# A nanobody interface on an EnvC family protein

The target was a murein hydrolase activator of the EnvC family from Pseudomonadota, and the sequence used may represent a single domain of the protein.

Target sequence: DDARTKWDGVMISSSAGSQVHAVHGGRVVFADWLRGAGLLVILDHGNGFLSLYGHNQTLLKSAGDVVKAGESISTVGNSGGQDTPALYFAIRQQGHPSDPAQWCRAQG

The site spanned several strands and their neighboring loops. It combined hydrophobic target residues, including V29, F30, L34, I42 and L50, with the charged side chains of R35, D44 and R92. The binder was a nanobody (VHH).

Starting nanobody: EVKLVESGGGLVQPGGSLRLSCAASGSLSIFFVIGWYRQTPGKQRDLVADINYLDITNYGDSVKGRFTISRDNTKNTVYLQMNSLKPEDTAVYYCYGETWIGGEYWGQGTQVTVSS

Predicted structure:
């Protein structure tokens, strides 16, 4: 564990093509392929909070786009070498570790 | 796989200036933060400067005011402008980048020597 930089992500099983929704409003800061994460979308929510959505089938947003909470940003896939469809989801907070489940409940 | 290659090191007199470059073989956009560490023999690598995805810069205490980090995303290159160099700045300087998912990339290092 590296408590200063990120919380370990979770894998959420789902059907390929299922829509992935932003957990909070924000700006897309990365929307491309990344080794280790496949097709990845990252949202900056302000105040040092980022959410990461990896292994997507398709990306529906591009860097620079502004999104609202609940807006569709991608679809579930298995990009980056996964055997079965699932969403990689993580929260990163600069200077503080974050529990993805705790953050999701707090942000609605 | 992205590679980081440093250049611009060398020998310089105290009070002089040097500009280091770190060229990435791919897009800098994969890095949450990228910058420079330095190491003298027998010691751990110390932060010199870094710049994050918002262009917010951070500097080690001993170089603040003398060194400036910047980047050029069109050239996939990060720069370290080093002014008012002192003998204590002598070290191997390493380019370092951390990706959005915590992947760490290090360059091979470039020697900077400050002596009269």
């Amino acid at each position: 564990d590296d408590a200063r930089t990120k919380w370990d992500g979770v894998m959420i099983s789902s059907s390929a093509g299922s829509q992935v929704h932003a957990v909070h409003g924000g700006r897309v800061v990365f929307a491309d392929w990344l080794r280790g994460a496949g097709l990845l979308v990252i949202l900056d929510h302000g105040n040092g909070f980022l959410s990461l959505y990896g292994h997507n089938q398709t990306l529906l947003k591009s860097a620079g786009d502004v999104v609202k909470a609940g807006e569709s940003i991608s679809t579930v896939g298995n990009s980056g070498g996964q055997d079965t469809p699932a969403l990689y989801f993580a929260i990163r907070q600069q200077g503080h570790p974050s529990d993805p489940a705790q953050w999701c409940r707090a942000q609605g | 796989e992205v590679k980081l290659v440093e250049s611009g090191g060398g020998l310089v007199q105290p009070g002089g200036s040097l500009r280091l470059s770190c060229a990435a073989s791919g897009s800098l956009s994969i890095f949450f933060v990228i910058g420079w560490y330095r190491q003298t023999p027998g010691k751990q690598r110390d932060l010199v400067a870094d710049i994050n995805y918002l262009d917010i810069t951070n500097y080690g205490d001993s170089v603040k005011g003398r060194f400036t980090i910047s980047r050029d995303n069109t050239k996939n290159t990060v720069y370290l402008q080093m002014n008012s160099l002192k003998p204590e700045d002598t070290a191997v300087y390493y380019c370092y980048g951390e990706t959005w998912i915590g992947g760490e990339y290090w360059g091979q290092g470039t020697q900077v020597t400050v002596s009269s």

All structures and binding effects described here came from computational prediction, and none was measured. Residues were numbered sequentially along each chain, not by an antibody scheme.

In the starting model, binder W100 in CDR3 lay against target V29, F30, L34, I42 and L50 and made a backbone hydrogen bond to target R92. Framework residue E1 formed a salt bridge with target R35. A script chose the mutations, all in the binder, and each mutant was built from and compared with the baseline, the best design up to that point.

## The CDR loops around target F30, D44 and R92

The first mutant combined I30L, F32Y, Y53L and E98Q. Binder I30 had rested against target F30 and L34, and binder F32 against target R92 and Q94. Binder Y53 had contacted target V29 and L50 while hydrogen bonding to D44, and binder E98 had formed a salt bridge with target R92. The calculation strongly disfavored the combination and gave no reliable binding geometry. Losing both the tyrosine hydroxyl and the glutamate charge may have mattered, but the mutations could not be judged separately.

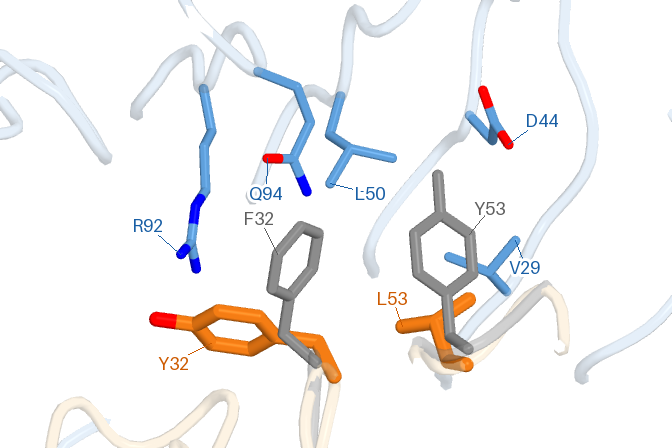
Y53L and F32Y near target V29, D44, L50, R92 and Q94, with old side chains in gray, new ones in orange and target residues in blue. The close-ups each come from a single predicted structure, whose polar contacts are dashed; the text follows the consensus of the predictions, so the two can differ.

S29E and E98Y replaced a serine lying against target F30 and the glutamate paired with target R92. This mutant was heavily disfavored, and its position on the target was uncertain. Placing a carboxylate beside an aromatic ring while removing one from an arginine was a plausible cost.

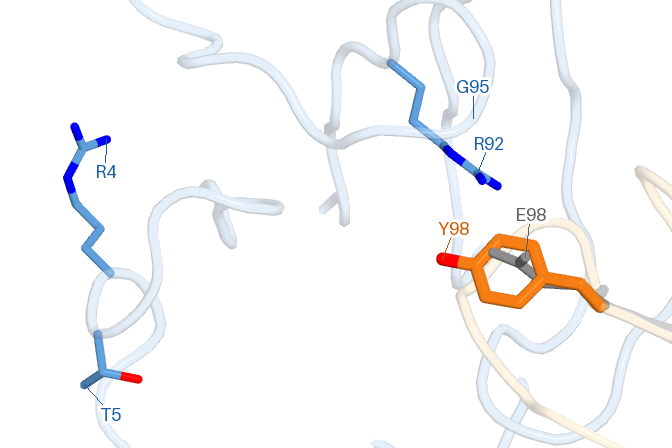
E98Y with target R4, T5, R92 and G95.

Another mutant carried S29E, I30F, L54V and T99K. Binder S29 and I30 had both met target F30, whereas L54 had only grazed target D44, and T99 target L34 and R92. The calculation favored the baseline by a wide margin. No dependable complex emerged, so crowding in CDR1 and repulsion between the lysine and target R92 remained conjectures.

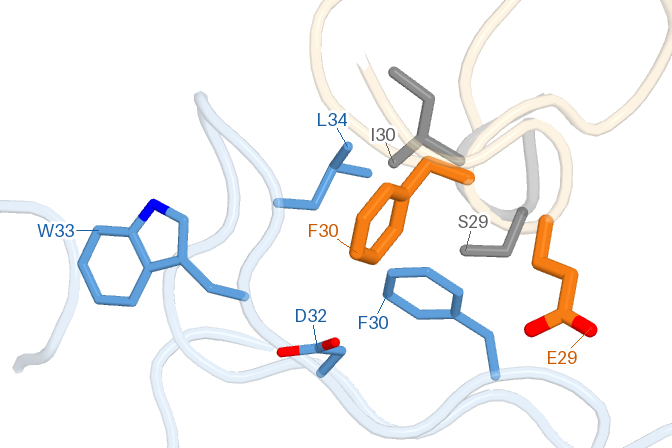
I30F and S29E beside target F30, D32, W33 and L34.

F32W, Y53I, L54F and T99E altered the ring lying on target R92 and Q94, the tyrosine bonded to target D44, and the two glancing contacts just described. Together they were strongly disfavored. The model could not place the binder with confidence. Isoleucine could not have supplied the tyrosine's hydrogen bond, though that was only one possible cause.

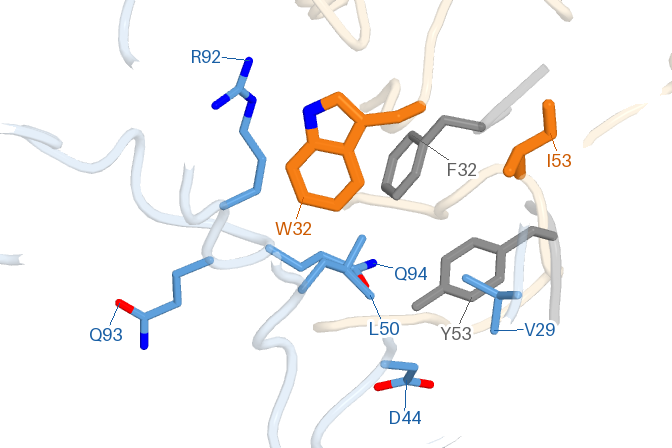
F32W and Y53I with target V29, D44, L50, R92 and Q94.

F32K and E98Q changed two binder neighbors of target R92, the ring resting on it and its salt-bridge partner. The pair was disfavored by the calculation. Binder K32 brought a positive charge close to the arginine, Q98 only brushed target K6, and binder Y53 lost its hydrogen bond to target D44. Exchanging attraction for repulsion near R92 probably contributed.

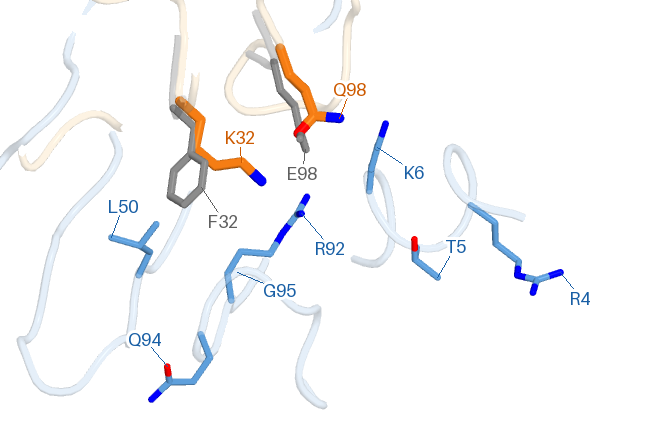
F32K and E98Q among target K6, L50, R92 and Q94.

I30V, L54N, E98R and T99P came next. The old isoleucine had contacted target F30 and L34, the glutamate had paired with target R92, and the leucine and threonine had scarcely reached the target. The calculation heavily disfavored this set and left the binding geometry unresolved. Charge reversal near R92 in this orientation, or a proline constraining CDR3, could have been involved.

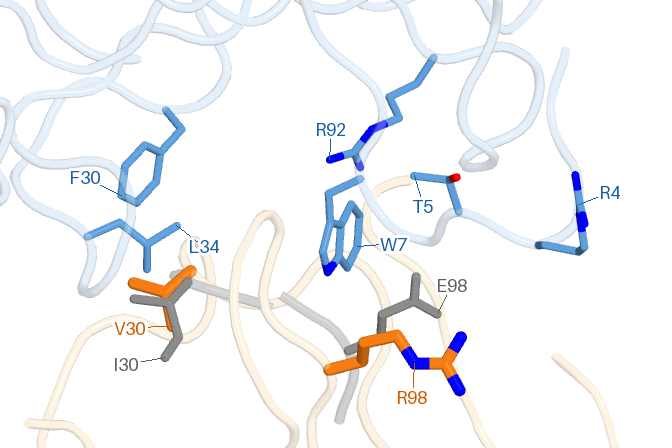
I30V and E98R with target W7, F30, L34 and R92.

The combination I30A, F32L, L54F and T99Y shrank the side chains that had met target F30, L34, R92 and Q94, and enlarged two that had made only light contact. It was strongly disfavored, with no trustworthy placement of the binder. Added bulk at the margins may have been unable to make up for reduced packing elsewhere.

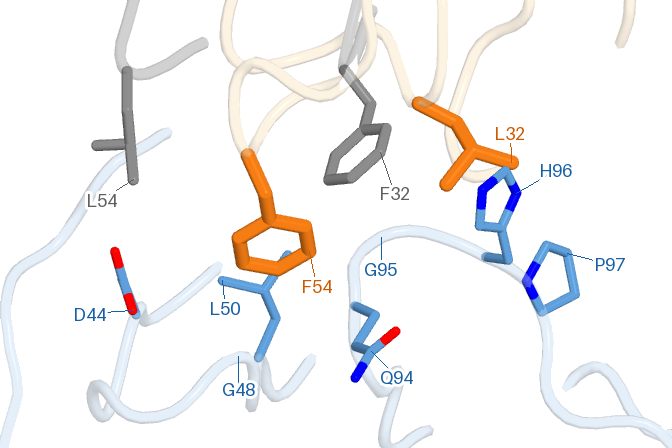
F32L and L54F near target D44, G48, L50 and Q94.

Y53P, L54A, E98H and I101V changed the two CDR2 residues at target D44, the partner of target R92, and an isoleucine set against target L34, G36 and A37. The baseline was again favored by a large margin. Without a reliable complex, the loss of polar partners could not be distinguished from a backbone effect of proline.

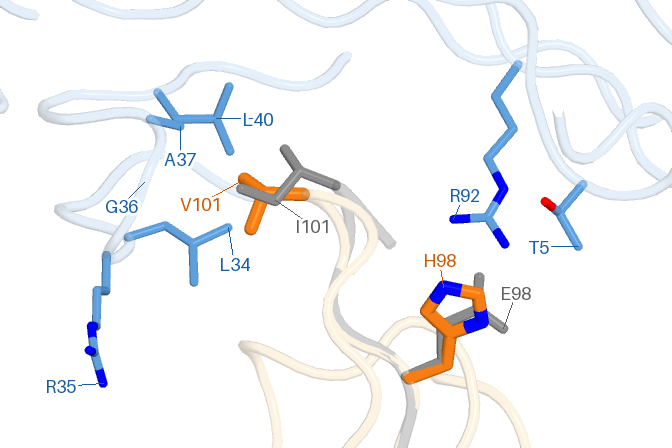
I101V and E98H with target L34, G36, A37 and R92.

## The hydrophobic patch at target F30 and L34

I30F was tested alone, replacing the binder isoleucine that had touched both target F30 and L34. The calculation disfavored it. The new phenylalanine still met target F30 but no longer lay against L34, which suggested that the branched aliphatic side chain fitted this patch better than a larger, flat ring.

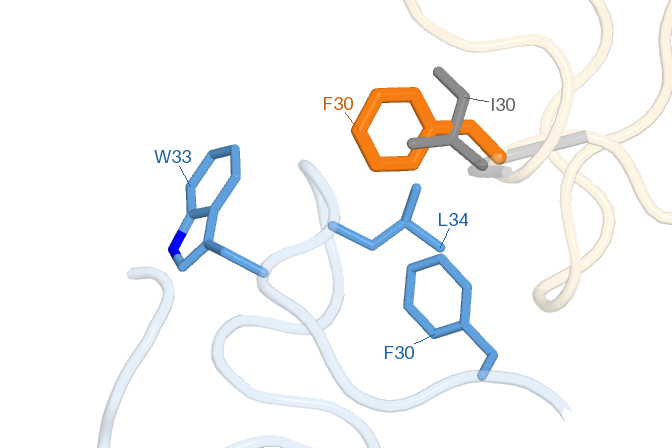
Binder I30F beside target F30, W33 and L34.

S29D and Y53F put an acid in place of the serine next to target F30 and removed the hydroxyl from the tyrosine bonded to target D44. The mutant was strongly disfavored and could not be positioned reliably. Either a poorly solvated charge or the missing hydrogen bond could have accounted for such a large effect from so few atoms.

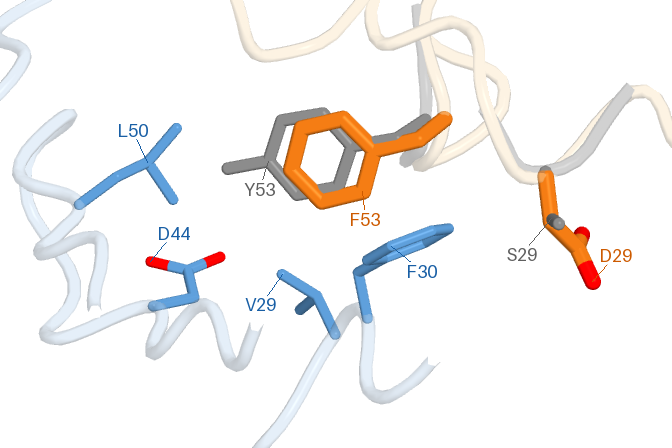
Y53F and S29D with target V29, F30, D44 and L50.

E98Y and I101W introduced aromatic rings where the binder had paired with target R92 and nestled against target L34, G36 and A37. The calculation disfavored them by a wide margin and yielded no convincing arrangement. Tryptophan may have been too large for the isoleucine's space, although the glutamate charge was removed at the same time.

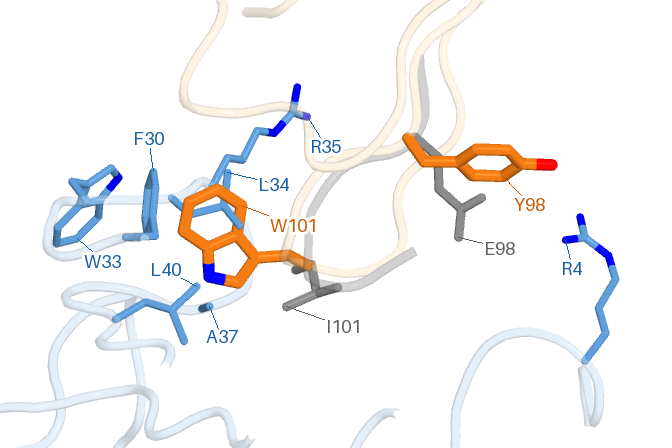
I101W and E98Y near target F30, W33, L34, R35 and A37.

## CDR2 and CDR1 near target D44 and V29

L54W, also made on the starting design, replaced a leucine that had only skimmed target D44. It was favored by the calculation and became the baseline. The tryptophan lay against target G48, L50 and Q94, and the nanobody shifted on the site. Binder S27 now met target F30, while binder S29 contacted target V29 and hydrogen bonded to its backbone. In exchange, binder F32 left target R92 and Q94, and binder E98 lost its salt bridge. The broad indole surface and the new CDR1 contacts apparently outweighed those losses, so the salt bridge was dispensable in this orientation.

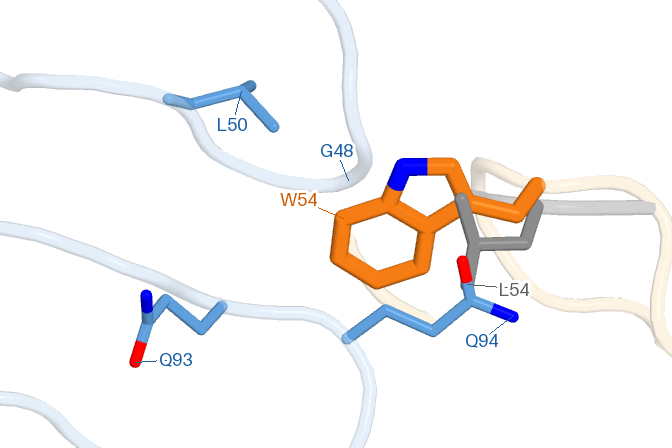
L54W with target G48, L50, Q93 and Q94.

S29H and I56K followed, changing the serine now bonded to target V29 and an isoleucine at the fringe of target Q94. The calculation favored the pair, and both were carried forward. Binder H29 kept the packing and the backbone hydrogen bond at V29, while K56 had no persistent partner on the target. These contacts did not explain the gain.

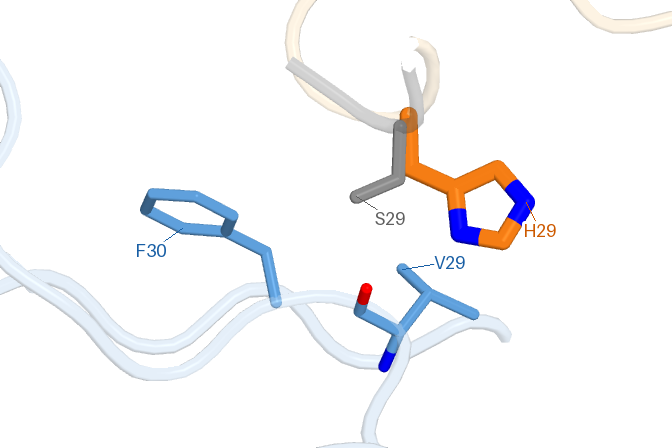
S29H beside target V29 and F30.

## CDR3 and the interface margins

K56T, E98R, G102Y and G103Y were introduced together. Binder G102 had brushed target K6, and the other three residues had no lasting target contact in the baseline. This mutant was favored, and all four mutations entered the baseline. Binder Y102 lay against target W7 and D8 and hydrogen bonded to D8, while Y103 covered target W7, R35 and G36. Binder T56 only grazed target Q94, and R98 found no stable partner. Packing was lost between binder W54 and target L50, and between binder Y105 and target R35. The tyrosines were the likeliest source of the gain, since they put rings and hydroxyls where there had been no side chains, but no mutant isolated them.

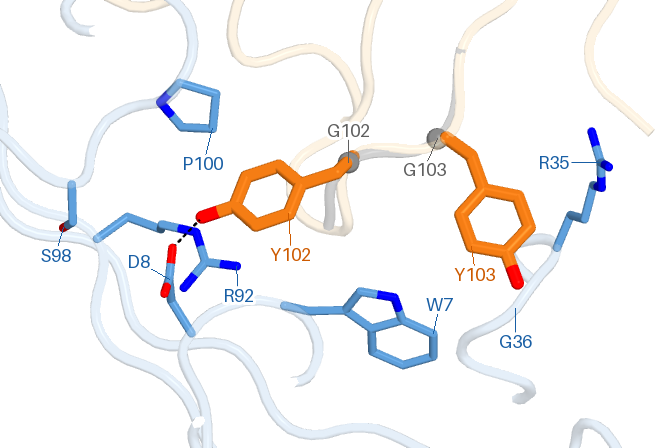
G102Y and G103Y with target W7, D8, R35 and G36.

F32V and Y105F changed a phenylalanine that no longer held a steady target contact and a tyrosine that just reached target R35. The calculation strongly disfavored the pair, and neither was kept. Binder V32 and F105 made only faint contact with target G95 and R35, respectively, and binder W54 regained target L50. The contacts offered no clear reason for so large a penalty.

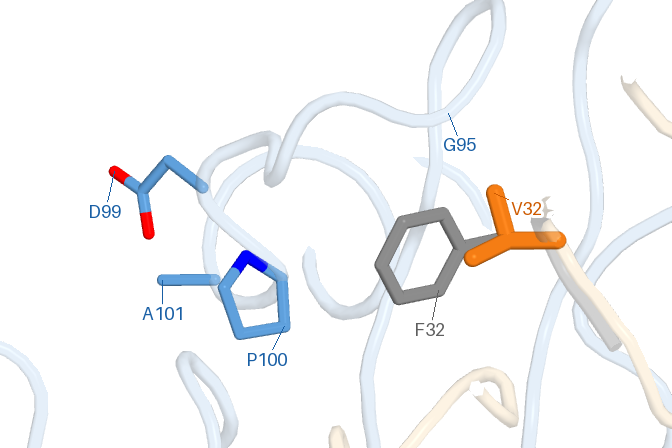
F32V near target G95, D99, P100 and A101.

F32S and D55G replaced two binder residues that both lacked a persistent target contact. This combination was favored and became the baseline. Neither new residue engaged the target steadily, so any benefit was presumably indirect, perhaps through loop conformation. Because F32S and F32V came with different partner mutations, their opposite outcomes did not establish a preference at binder position 32.

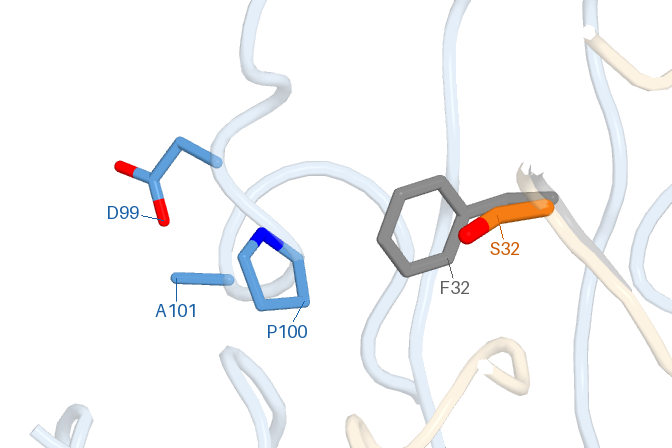
F32S near target D99, P100 and A101.

## The assembled interface

That last mutant was the best design overall, and the calculation strongly favored it over the start. It carried S29H, F32S, L54W, D55G, I56T, E98R, G102Y and G103Y, and its interface was predicted with confidence.

Final nanobody: EVKLVESGGGLVQPGGSLRLSCAASGSLHIFSVIGWYRQTPGKQRDLVADINYWGTTNYGDSVKGRFTISRDNTKNTVYLQMNSLKPEDTAVYYCYGRTWIYYEYWGQGTQVTVSS

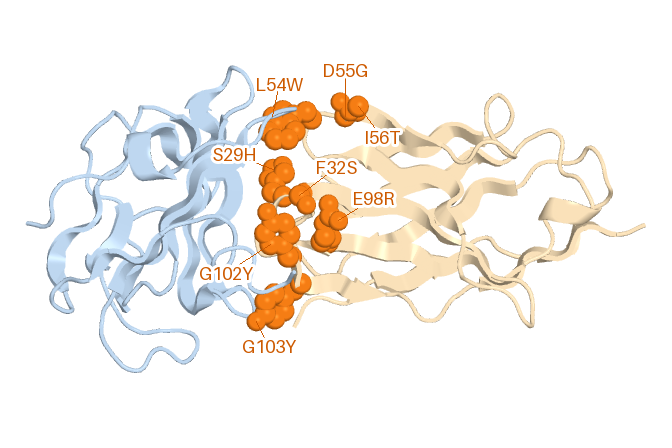
The final complex, with the target in pale blue, the binder in pale orange and side chains that differ from the start as orange spheres.

## What the site wanted from a binder

The predictions favored a largely aromatic and hydrophobic interface supported by hydrogen bonds. In CDR3, binder W100 lay on target L50 and R92 and kept its backbone hydrogen bond to R92, although it was never mutated to test its importance. The branched binder I101 fitted against target W7, G36, A37 and Y88. Tyrosines at binder positions 102 and 103 extended the surface over target W7, D8, R35 and G36.

In CDR2, the favored designs kept a tyrosine at binder position 53, able both to rest on target L50 and to hydrogen bond to D44. Tryptophan at binder position 54, finally against target G48, Q93 and Q94, was the only change favored in isolation. In CDR1, binder S27 met target F30, serine or histidine at binder position 29 bonded to the backbone of target V29, and isoleucine at binder position 30 spanned target F30 and L34.

The predictions argued most directly against phenylalanine at binder position 30. On the weaker evidence of combined mutations, they also discouraged acids at binder position 29, replacement of binder Y53 or I101, a lysine close to target R92, and the F32V and Y105F pair. Charge preferences appeared to depend on orientation: every mutant that replaced binder E98 while it paired with target R92 was disfavored, yet E98R was part of a favored mutant once the nanobody had shifted and that pairing was gone.